# DUF503 domain-containing protein (Oceanospirillales): nanobody design log

Target sequence: MTPTQHPNTSALLIVEFRLRLDGSQTTTERTQRLAPLLRHWGKLPHIAINETSAGLDTERAHCTIVILNNDAGAARKNADDILAWSERNLNAWIEDFQISTQ

Starting nanobody, numbered straight along the chain rather than by an antibody scheme: QVQLVETGGGLVQAGGSLRLSCVASGGTSTYLPWGWFRQAPGKERDFVAGINWDGGKPYYQDSVKGRFTISRDNAKNTVYLQMNSLKPEDTAVYYCKAVVIPPSDSSLYYQVWGRGTLVTVSS

Co-folded model of the target and the binder:
Amino acid sequence: MTPTQHPNTSALLIVEFRLRLDGSQTTTERTQRLAPLLRHWGKLPHIAINETSAGLDTERAHCTIVILNNDAGAARKNADDILAWSERNLNAWIEDFQISTQ
Amino acid sequence: QVQLVETGGGLVQAGGSLRLSCVASGGTSTYLPWGWFRQAPGKERDFVAGINWDGGKPYYQDSVKGRFTISRDNAKNTVYLQMNSLKPEDTAVYYCKAVVIPPSDSSLYYQVWGRGTLVTVSS
Repeated sequence: MTPTQHPNTSALLIVEFRLRLDGSQTTTERTQRLAPLLRHWGKLPHIAINETSAGLDTERAHCTIVILNNDAGAARKNADDILAWSERNLNAWIEDFQISTQ
Repeated sequence: QVQLVETGGGLVQAGGSLRLSCVASGGTSTYLPWGWFRQAPGKERDFVAGINWDGGKPYYQDSVKGRFTISRDNAKNTVYLQMNSLKPEDTAVYYCKAVVIPPSDSSLYYQVWGRGTLVTVSS
């Protein structure tokens, strides 16, 4: 039996996601605006997602997303799908969407 | 590398109009959330308007709502800012910004800024 795979095909991606929210007036509303994102993606076993907003600016939101998948292509596709879904489904302008490894 | 180039700035009297353009070139990227920012002398760079790639819903800073319109032409890789009813307070260097999605499966997304175009609104 011959090994046919490299051990480094698994991938961990960290996604930093910054948004501007039109008309958000409280930090509770800021968090509520992100709820669809957290519900839709946070139920998947290979994706962990949490709001990481800081400060009192109610119109700027941040999320951190961690993706662990079987290979780098699959992990990158998860990130791309999250961005595409967010553009269609969040009432927010996506100011920044950064991906890093580890 | 994607490059952004702004054009359309100039001198205009209060109440006048200008149309800014931002052309993206030099990449094979998809999903370009685009925005316009401006920086007046001695001030921090401020958000003006943004448009997501998919869905096309525009977002505006309160001070420009009803006067400015962001739009895009995907066939030309171009985003526009139509500025009407200009005020002296709108005087600034206007910058285009985009988030770039590289085609490589392991490449990082990154931000690109244009060099800016000066808008001067005289009273």

All structures and binding outcomes described here were computed, and none was measured in a laboratory.

## Gly35→Ser

This mutation in CDR1 made the design a far poorer predicted binder than the starting nanobody, which stayed the baseline. Gly35 had made only slight contact with the target's Trp93. With Ser35 in its place, the modelling no longer settled on a clear way for the nanobody to dock. Glycine has no side chain, so a likely reason is that even serine's small one took up room that was not available.

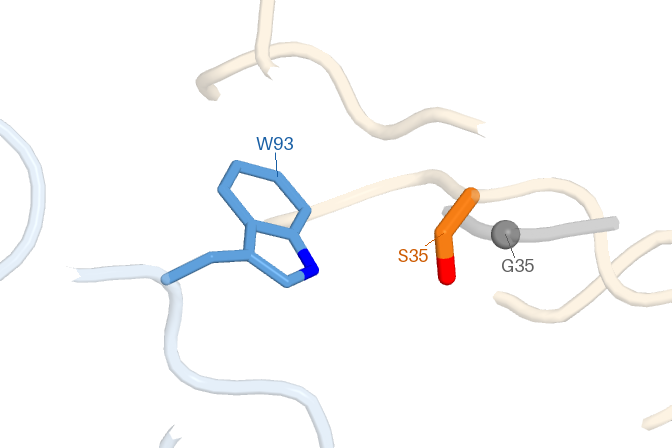
Gly35→Ser beside the target's Trp93, with the old side chain in gray, the new one in orange and the target in blue. Only one of the repeated predictions is pictured each time, with dashes for its possible hydrogen bonds; a bond that most other predictions lack is treated as absent in the text.

## Asp54→Gln/Lys97→His

Together, these mutations were predicted to diminish binding severely, and the baseline was kept. Asp54, in CDR2, had formed a hydrogen bond from its backbone to the target's Glu87. Lys97, in CDR3, had used its side chain to hydrogen-bond to the backbone of the target's Glu95. The variant had no reliable docked arrangement, so the fate of either contact is unknown. Histidine is shorter than lysine and less often charged, which may have mattered beside an acidic stretch of the target, but the pair was tested as one and the blame cannot be divided.

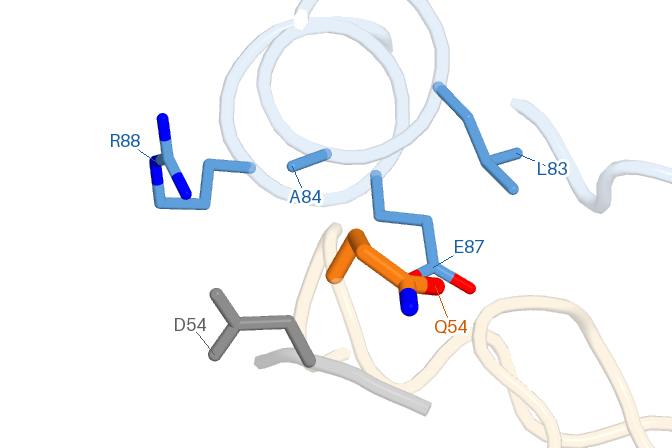
Asp54→Gln laid onto the earlier design's pose, near the target's Leu83, Ala84, Glu87 and Arg88.

## Trp34→Ile/Pro103→Tyr

The double mutant was expected to be a stronger binder, and it became the new baseline. Residue 34, in CDR1, kept its backbone hydrogen bond to the target's Trp93 after the change from tryptophan to isoleucine. Residue 103, in CDR3, had no lasting contact with the target as either proline or tyrosine. The differences appeared elsewhere: the binder's Tyr59 now also rested against the target's Asp22, and the binder's Asp62 no longer sat close to that same negative charge. Easing this repulsion may have helped, though the contacts do not show which mutation was responsible.

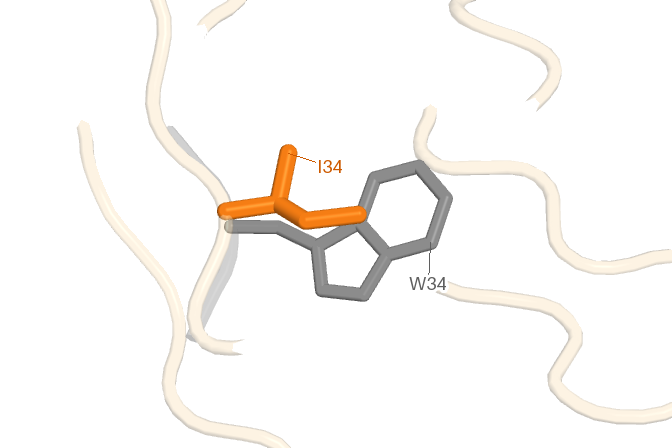
Trp34→Ile in CDR1, where no target residue lies close enough to be drawn.

## Tyr110→Phe

This design was a poorer predicted binder, so the baseline was unchanged. Tyr110, in CDR3, had no lasting contact with the target, and Phe110 managed only a glancing one with Gln98. The losses were at neighbouring binder residues: Ile101 came away from the target's Leu83, while Ser104 lost its backbone hydrogen bond to Arg76 and Asp105 its contact with the same arginine. The mutation removes only a hydroxyl group, so that group may have helped hold the loop in shape, although the target contacts alone cannot confirm it.

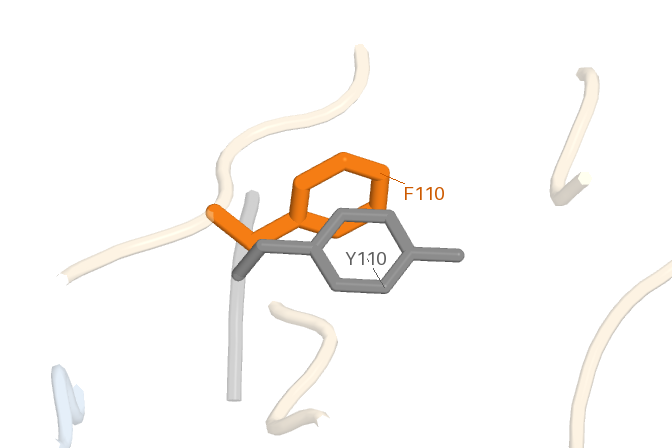
Tyr110→Phe in CDR3, with no target residue near enough to be drawn.

## Pro33→Leu

Binding was predicted to fall drastically, and the mutation was not carried forward. Pro33, in CDR1, had rested against the target's Ile94. Leucine is also greasy and might have been expected to suit that neighbour, yet the modelling found no dependable placement for the variant. Loss of greasy character is therefore a poor explanation. Proline's stiffness, which leucine lacks, is a more plausible one.

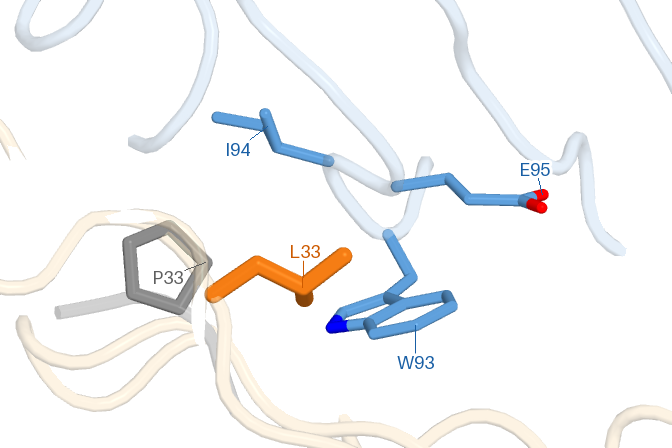
Pro33→Leu laid onto the earlier design's pose, near the target's Trp93, Ile94 and Glu95.

## Val100→Leu

This mutation in CDR3 gave a weaker expected binder, and the baseline stood. Neither valine nor leucine at position 100 had a lasting contact with the target. What changed was further along the loop, where the binder's Ser104 lost its backbone hydrogen bond to the target's Arg76 and Asp105 stopped resting against that residue. The larger leucine may have nudged the loop from within, but this is inferred from the distant losses rather than seen directly.

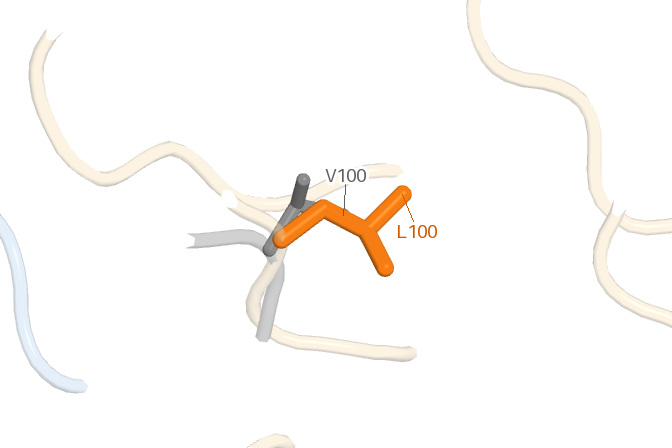
Val100→Leu in CDR3, with no target residue close enough to be drawn.

## Gly35→Phe

The design was a far poorer predicted binder, and the baseline remained in place. Gly35 again started from a slight contact with the target's Trp93. An aromatic ring might have been hoped to stack with that tryptophan, but the variant gave no trustworthy docked model. As with serine at this position, added bulk is the simplest explanation, and phenylalanine adds much more of it.

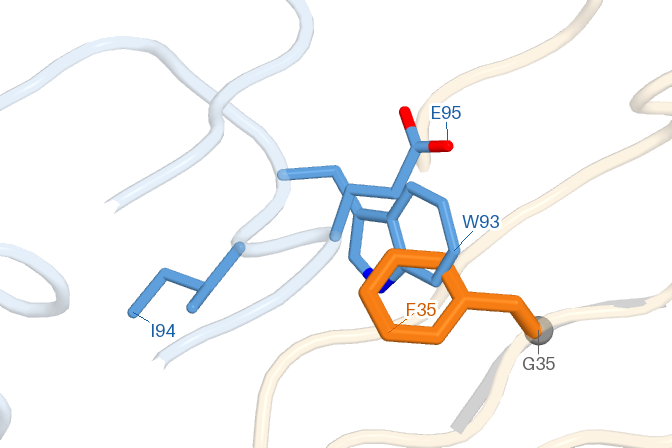
Gly35→Phe laid onto the earlier design's pose, near the target's Trp93, Ile94 and Glu95.

## Val99→Leu

This single mutation in CDR3 was predicted to boost binding, and the design became the new baseline. Residue 99 lay against the target's Asp96 both before and after, so the list of contacts hardly explains the gain. Leucine's branch sits further from the backbone than valine's, which may have let its greasy end cover the target surface better.

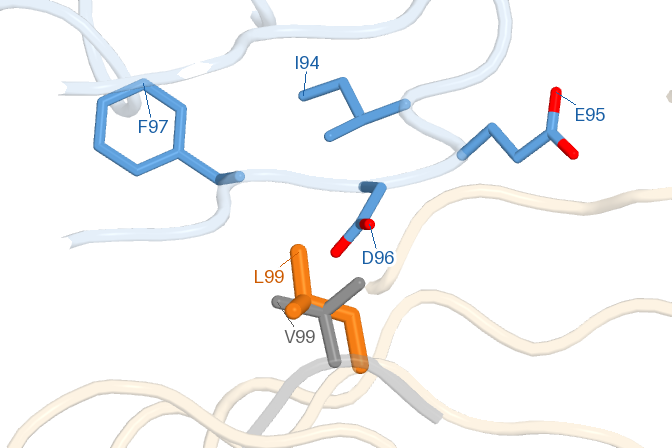
Val99→Leu near the target's Ile94, Glu95, Asp96 and Phe97.

## Ser107→Thr

Predicted binding was about the same, so the mutation was not adopted. Ser107, in CDR3, made a backbone hydrogen bond to the target's Arg76, and Thr107 kept it. Because that bond comes from the backbone, a modest change of side chain would not be expected to disturb it much. Threonine's extra methyl group brought no visible new contact.

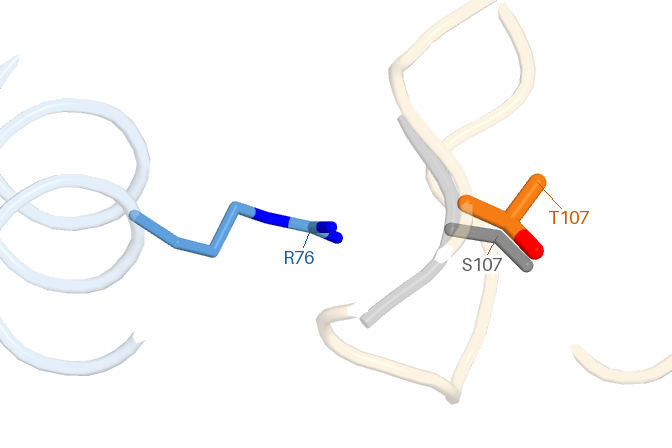
Ser107→Thr beside the target's Arg76.

## Leu99→Ser/Tyr109→Phe

The pair made a far weaker expected binder, and the baseline was retained. In CDR3, Ser99 gave up leucine's contact with the target's Asp96 in exchange for a side-chain hydrogen bond to the backbone of Glu95. Phe109 still lay against the target's Arg76, Phe97 and Ile99, but lost tyrosine's hydrogen bond to Asp80 and its contact with Leu83. Elsewhere on the binder, Lys57 lost its salt bridge with the target's Asp22, and Ser107 its backbone hydrogen bond to Arg76. Phenylalanine has no hydroxyl with which to replace the Asp80 bond, but the cost of each mutation cannot be separated.

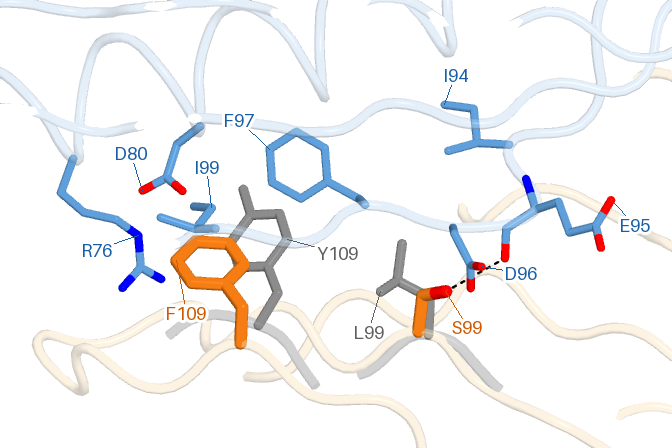
Leu99→Ser/Tyr109→Phe near the target's Arg76, Asp80, Ile94, Glu95, Asp96, Phe97 and Ile99.

## Gly50→Asn

This mutation was predicted to diminish binding greatly, and the baseline did not move. Gly50, at the start of CDR2, had only brushed the target's Trp93. Once asparagine replaced it, the modelling could not place the nanobody reliably. The new side chain probably needed space that glycine had left free.

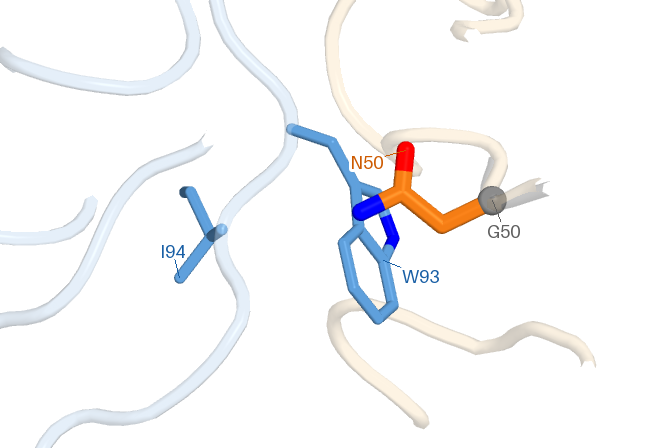
Gly50→Asn laid onto the earlier design's pose, near the target's Trp93 and Ile94.

## Ile34→Glu

There was next to no change in predicted binding, and the baseline kept its isoleucine. In this baseline, Ile34 made only light contact with the target's Trp93. Glu34 formed a backbone hydrogen bond to that tryptophan, and the binder's Phe37 gained contact with the target's Glu95. These apparent gains did not improve the prediction. One possible offset is that glutamate adds negative charge to a binder facing several acidic target residues.

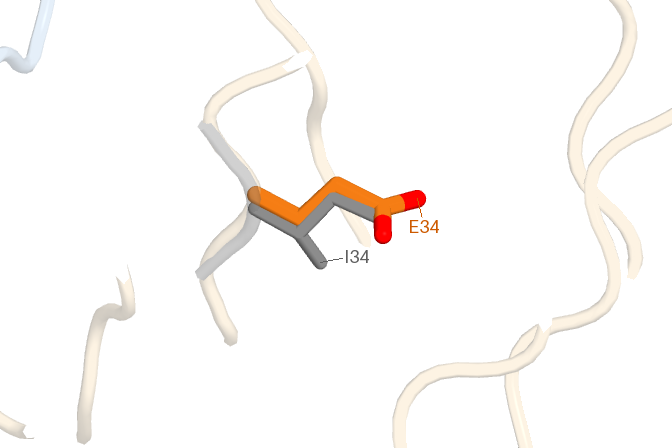
Ile34→Glu in CDR1, with no target residue close enough to be drawn.

## Ile34→Val

The valine design was a better predicted binder and became the new baseline. Val34 formed a backbone hydrogen bond to the target's Trp93, where Ile34 had made only light contact, and the binder's Asn52 gained contact with the target's Ile94. The hydrogen bond is unlikely to be the whole story, since glutamate formed it too without benefit. Valine is smaller than isoleucine and, unlike glutamate, uncharged, and that combination may suit this position.

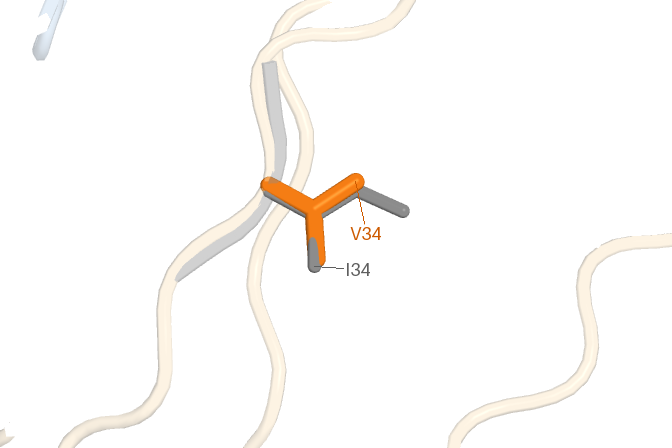
Ile34→Val in CDR1, with no target residue near enough to be drawn.

## Lys97→Ser

Replacing this lysine was expected to weaken binding severely, and the baseline was kept. Lys97 had used its side chain to hydrogen-bond to the backbone of the target's Glu95, while Ser97 held no lasting contact at all. Its neighbours shifted too: the binder's Leu99 lost its contact with the target's Asp96, and Gln111 exchanged its contacts with Asp96 for a hydrogen bond to the backbone of Glu95. Serine is much shorter than lysine and carries no positive charge, so it probably could not do the same job beside these acidic residues.

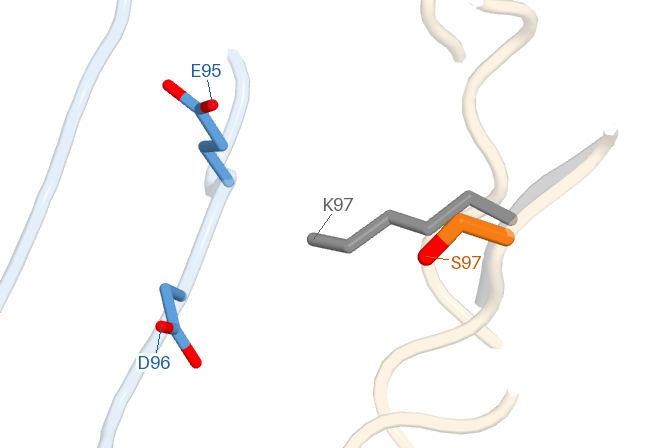
Lys97→Ser near the target's Glu95 and Asp96.

## Leu99→Ile

Isoleucine made the design a poorer predicted binder, and leucine stayed in the baseline. Leu99 had lain against the target's Asp96 and Phe97. Ile99 kept Asp96 but exchanged Phe97 for Ile94. In CDR2, the binder's Ile51 lost its backbone hydrogen bond to the target's Trp93, Asn52 lost contact with Ile94, and Trp53 left Leu83 while gaining a backbone hydrogen bond to Glu87. The binder's Asp105 also reached the target's Gly73. Leucine and isoleucine are equally greasy, so shape is the likelier cause: isoleucine branches right beside the backbone, as valine does.

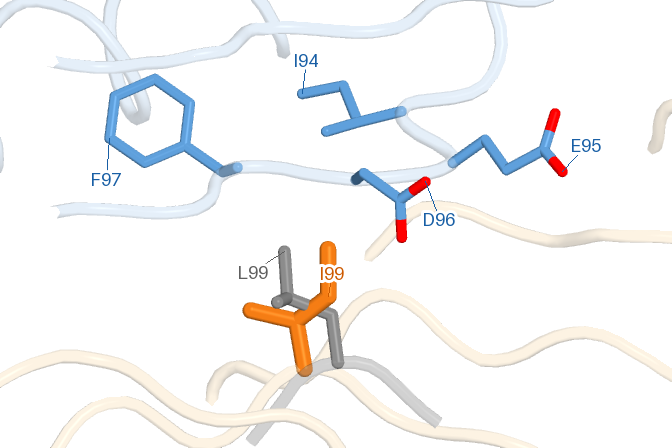
Leu99→Ile near the target's Ile94, Glu95, Asp96 and Phe97.

## Asp54→Glu/Ile101→Leu

This pair was predicted to diminish binding, and neither mutation was carried forward. Asp54 had made slight contact with the target's Glu87. Glu54 gained a backbone hydrogen bond to Glu87 and contact with Arg88, but also brought its negative charge close to that of Glu87. In CDR3, Ile101 had rested against the target's Leu83, whereas Leu101 only grazed Arg76 and Asp80. The binder's Ile51, Asn52 and Trp53 also lost contacts with Trp93, Ile94 and Leu83, respectively. Repulsion between the two glutamates may have contributed, but the trial does not separate it from the change at position 101.

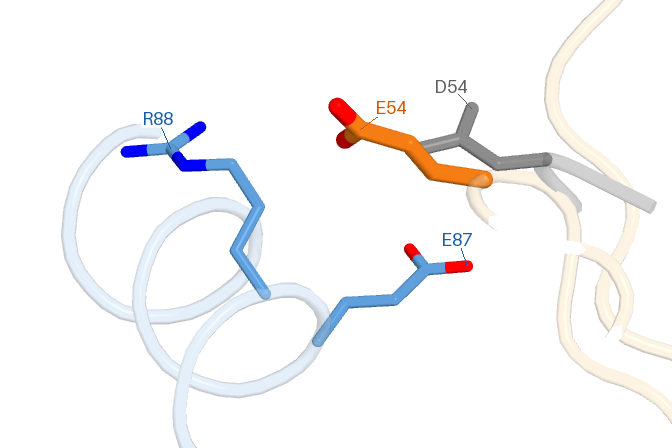
Asp54→Glu near the target's Glu87 and Arg88.

## Pro102→Met

The methionine design was expected to be a weaker binder, so the baseline was unchanged. Pro102, in CDR3, had made a backbone hydrogen bond to the target's Arg76. Met102 made no lasting contact, and the binder's Tyr109 also came away from Arg76. Methionine is far more flexible than proline, so the loop may have been held less firmly in the shape that brought its backbone to the arginine.

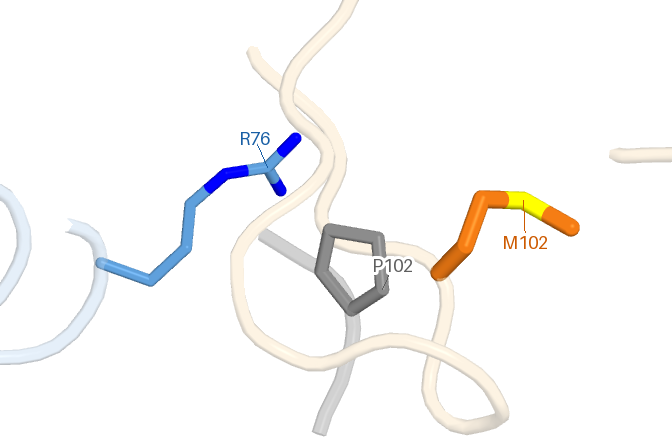
Pro102→Met beside the target's Arg76.

## Asp54→Ser

Predicted binding was essentially level with the baseline, which was kept. Asp54 had made only slight contact with the target's Glu87, and Ser54 gained a hydrogen bond to it. Against that, the binder's Asn52 lost contact with the target's Ile94, and Lys57 its hydrogen bond to Asn91. Removing a negative charge near Glu87 seems chemically favourable, but the losses nearby may have cancelled any benefit.

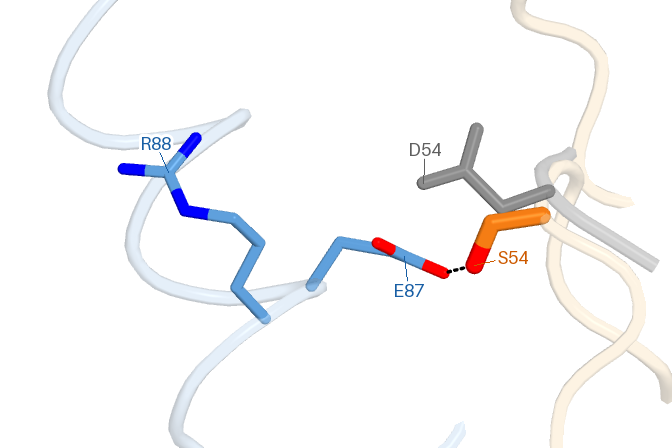
Asp54→Ser near the target's Glu87 and Arg88.

## Tyr59→Pro

This mutation in CDR2 gave a poorer predicted binder, and the baseline kept its tyrosine. Tyr59 had rested against the target's Asp22, Asn91, Ala92 and Trp93, with hydrogen bonds to Asn91 and to the backbone of Ala92. Pro59 retained only the contacts with Asp22 and Trp93. New hydrogen bonds to the target, from the backbones of the binder's Trp53 and Asp54 to Glu87 and from the side chain of Gln111 to the backbone of Glu95, did not make up the difference. Asn52 also lost contact with Ile94, and Trp53 with Leu83 and Glu87. Proline has neither tyrosine's broad ring nor its hydroxyl, which probably accounts for much of the loss.

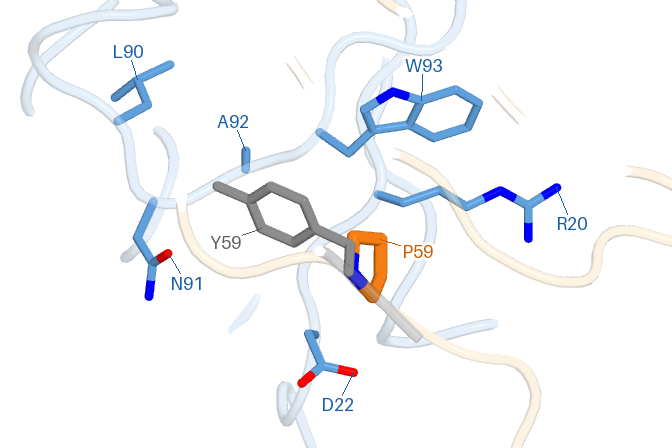
Tyr59→Pro near the target's Arg20, Asp22, Leu90, Asn91, Ala92 and Trp93.

## The final design

The best design overall was the baseline set by Ile34→Val. It differs from the starting nanobody by Trp34→Val, Val99→Leu and Pro103→Tyr, and is a far better predicted binder than that starting point. Its docked arrangement was modelled with confidence.

Final nanobody: QVQLVETGGGLVQAGGSLRLSCVASGGTSTYLPVGWFRQAPGKERDFVAGINWDGGKPYYQDSVKGRFTISRDNAKNTVYLQMNSLKPEDTAVYYCKALVIPYSDSSLYYQVWGRGTLVTVSS

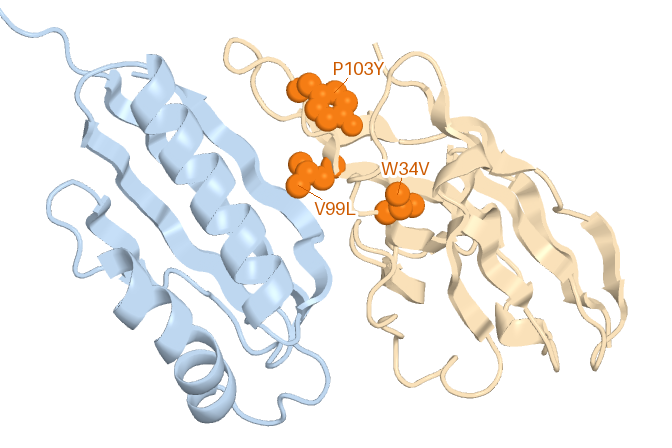
The whole final complex, with the target in pale blue, the nanobody in pale orange and the side chains that differ from the start shown as orange spheres.

## What this target wants from a binder

The predictions favor a nanobody that lays all three CDRs along the target's exposed strand from Asn91 to Ile99 and reaches the neighbouring helices through Arg76, Asp80, Leu83 and Glu87.

In CDR1 and at the start of CDR2, space appears to matter most. Gly35 and Gly50 should stay glycine, since every larger residue tried there cost the design its reliable placement. Pro33 should stay proline. Position 34 favors a small, greasy valine over isoleucine, while glutamate only matched isoleucine.

Further into CDR2, Tyr59 supplies both a ring and hydrogen bonds near Asn91 and Ala92, and proline was a poor substitute. Position 54 is more forgiving: serine was about as good as aspartate. Glutamate and glutamine appeared there only in losing pairs, so their own effects are unknown.

In CDR3, position 97 needs a long, positively charged side chain that can reach the backbone of Glu95. Lysine fits, serine failed alone, and histidine failed only as part of a pair. Position 99 favors leucine over valine or isoleucine. Pro102 helps present the loop to Arg76, and position 107 accepts serine or threonine. Val100 and Tyr110 are worth keeping even though they hardly meet the target. The cases for Tyr109 and Ile101 are reasonable but less certain, because their replacements were tested only alongside other mutations. The same doubt applies to the benefit of Tyr103.

Charge is the broader theme. The target's surface here is rich in acids, and the binder's Lys57 and Lys65 both form salt bridges with Asp22 in the final model. Extra negative charge on the binder is therefore a risk, and Asp62, which still sits close to the target's Glu59, is an untested place to relieve repulsion. The predictions also warn against bulk at the tight glycines, short side chains in place of Lys97, and flexible replacements for the loop prolines at 33 and 102.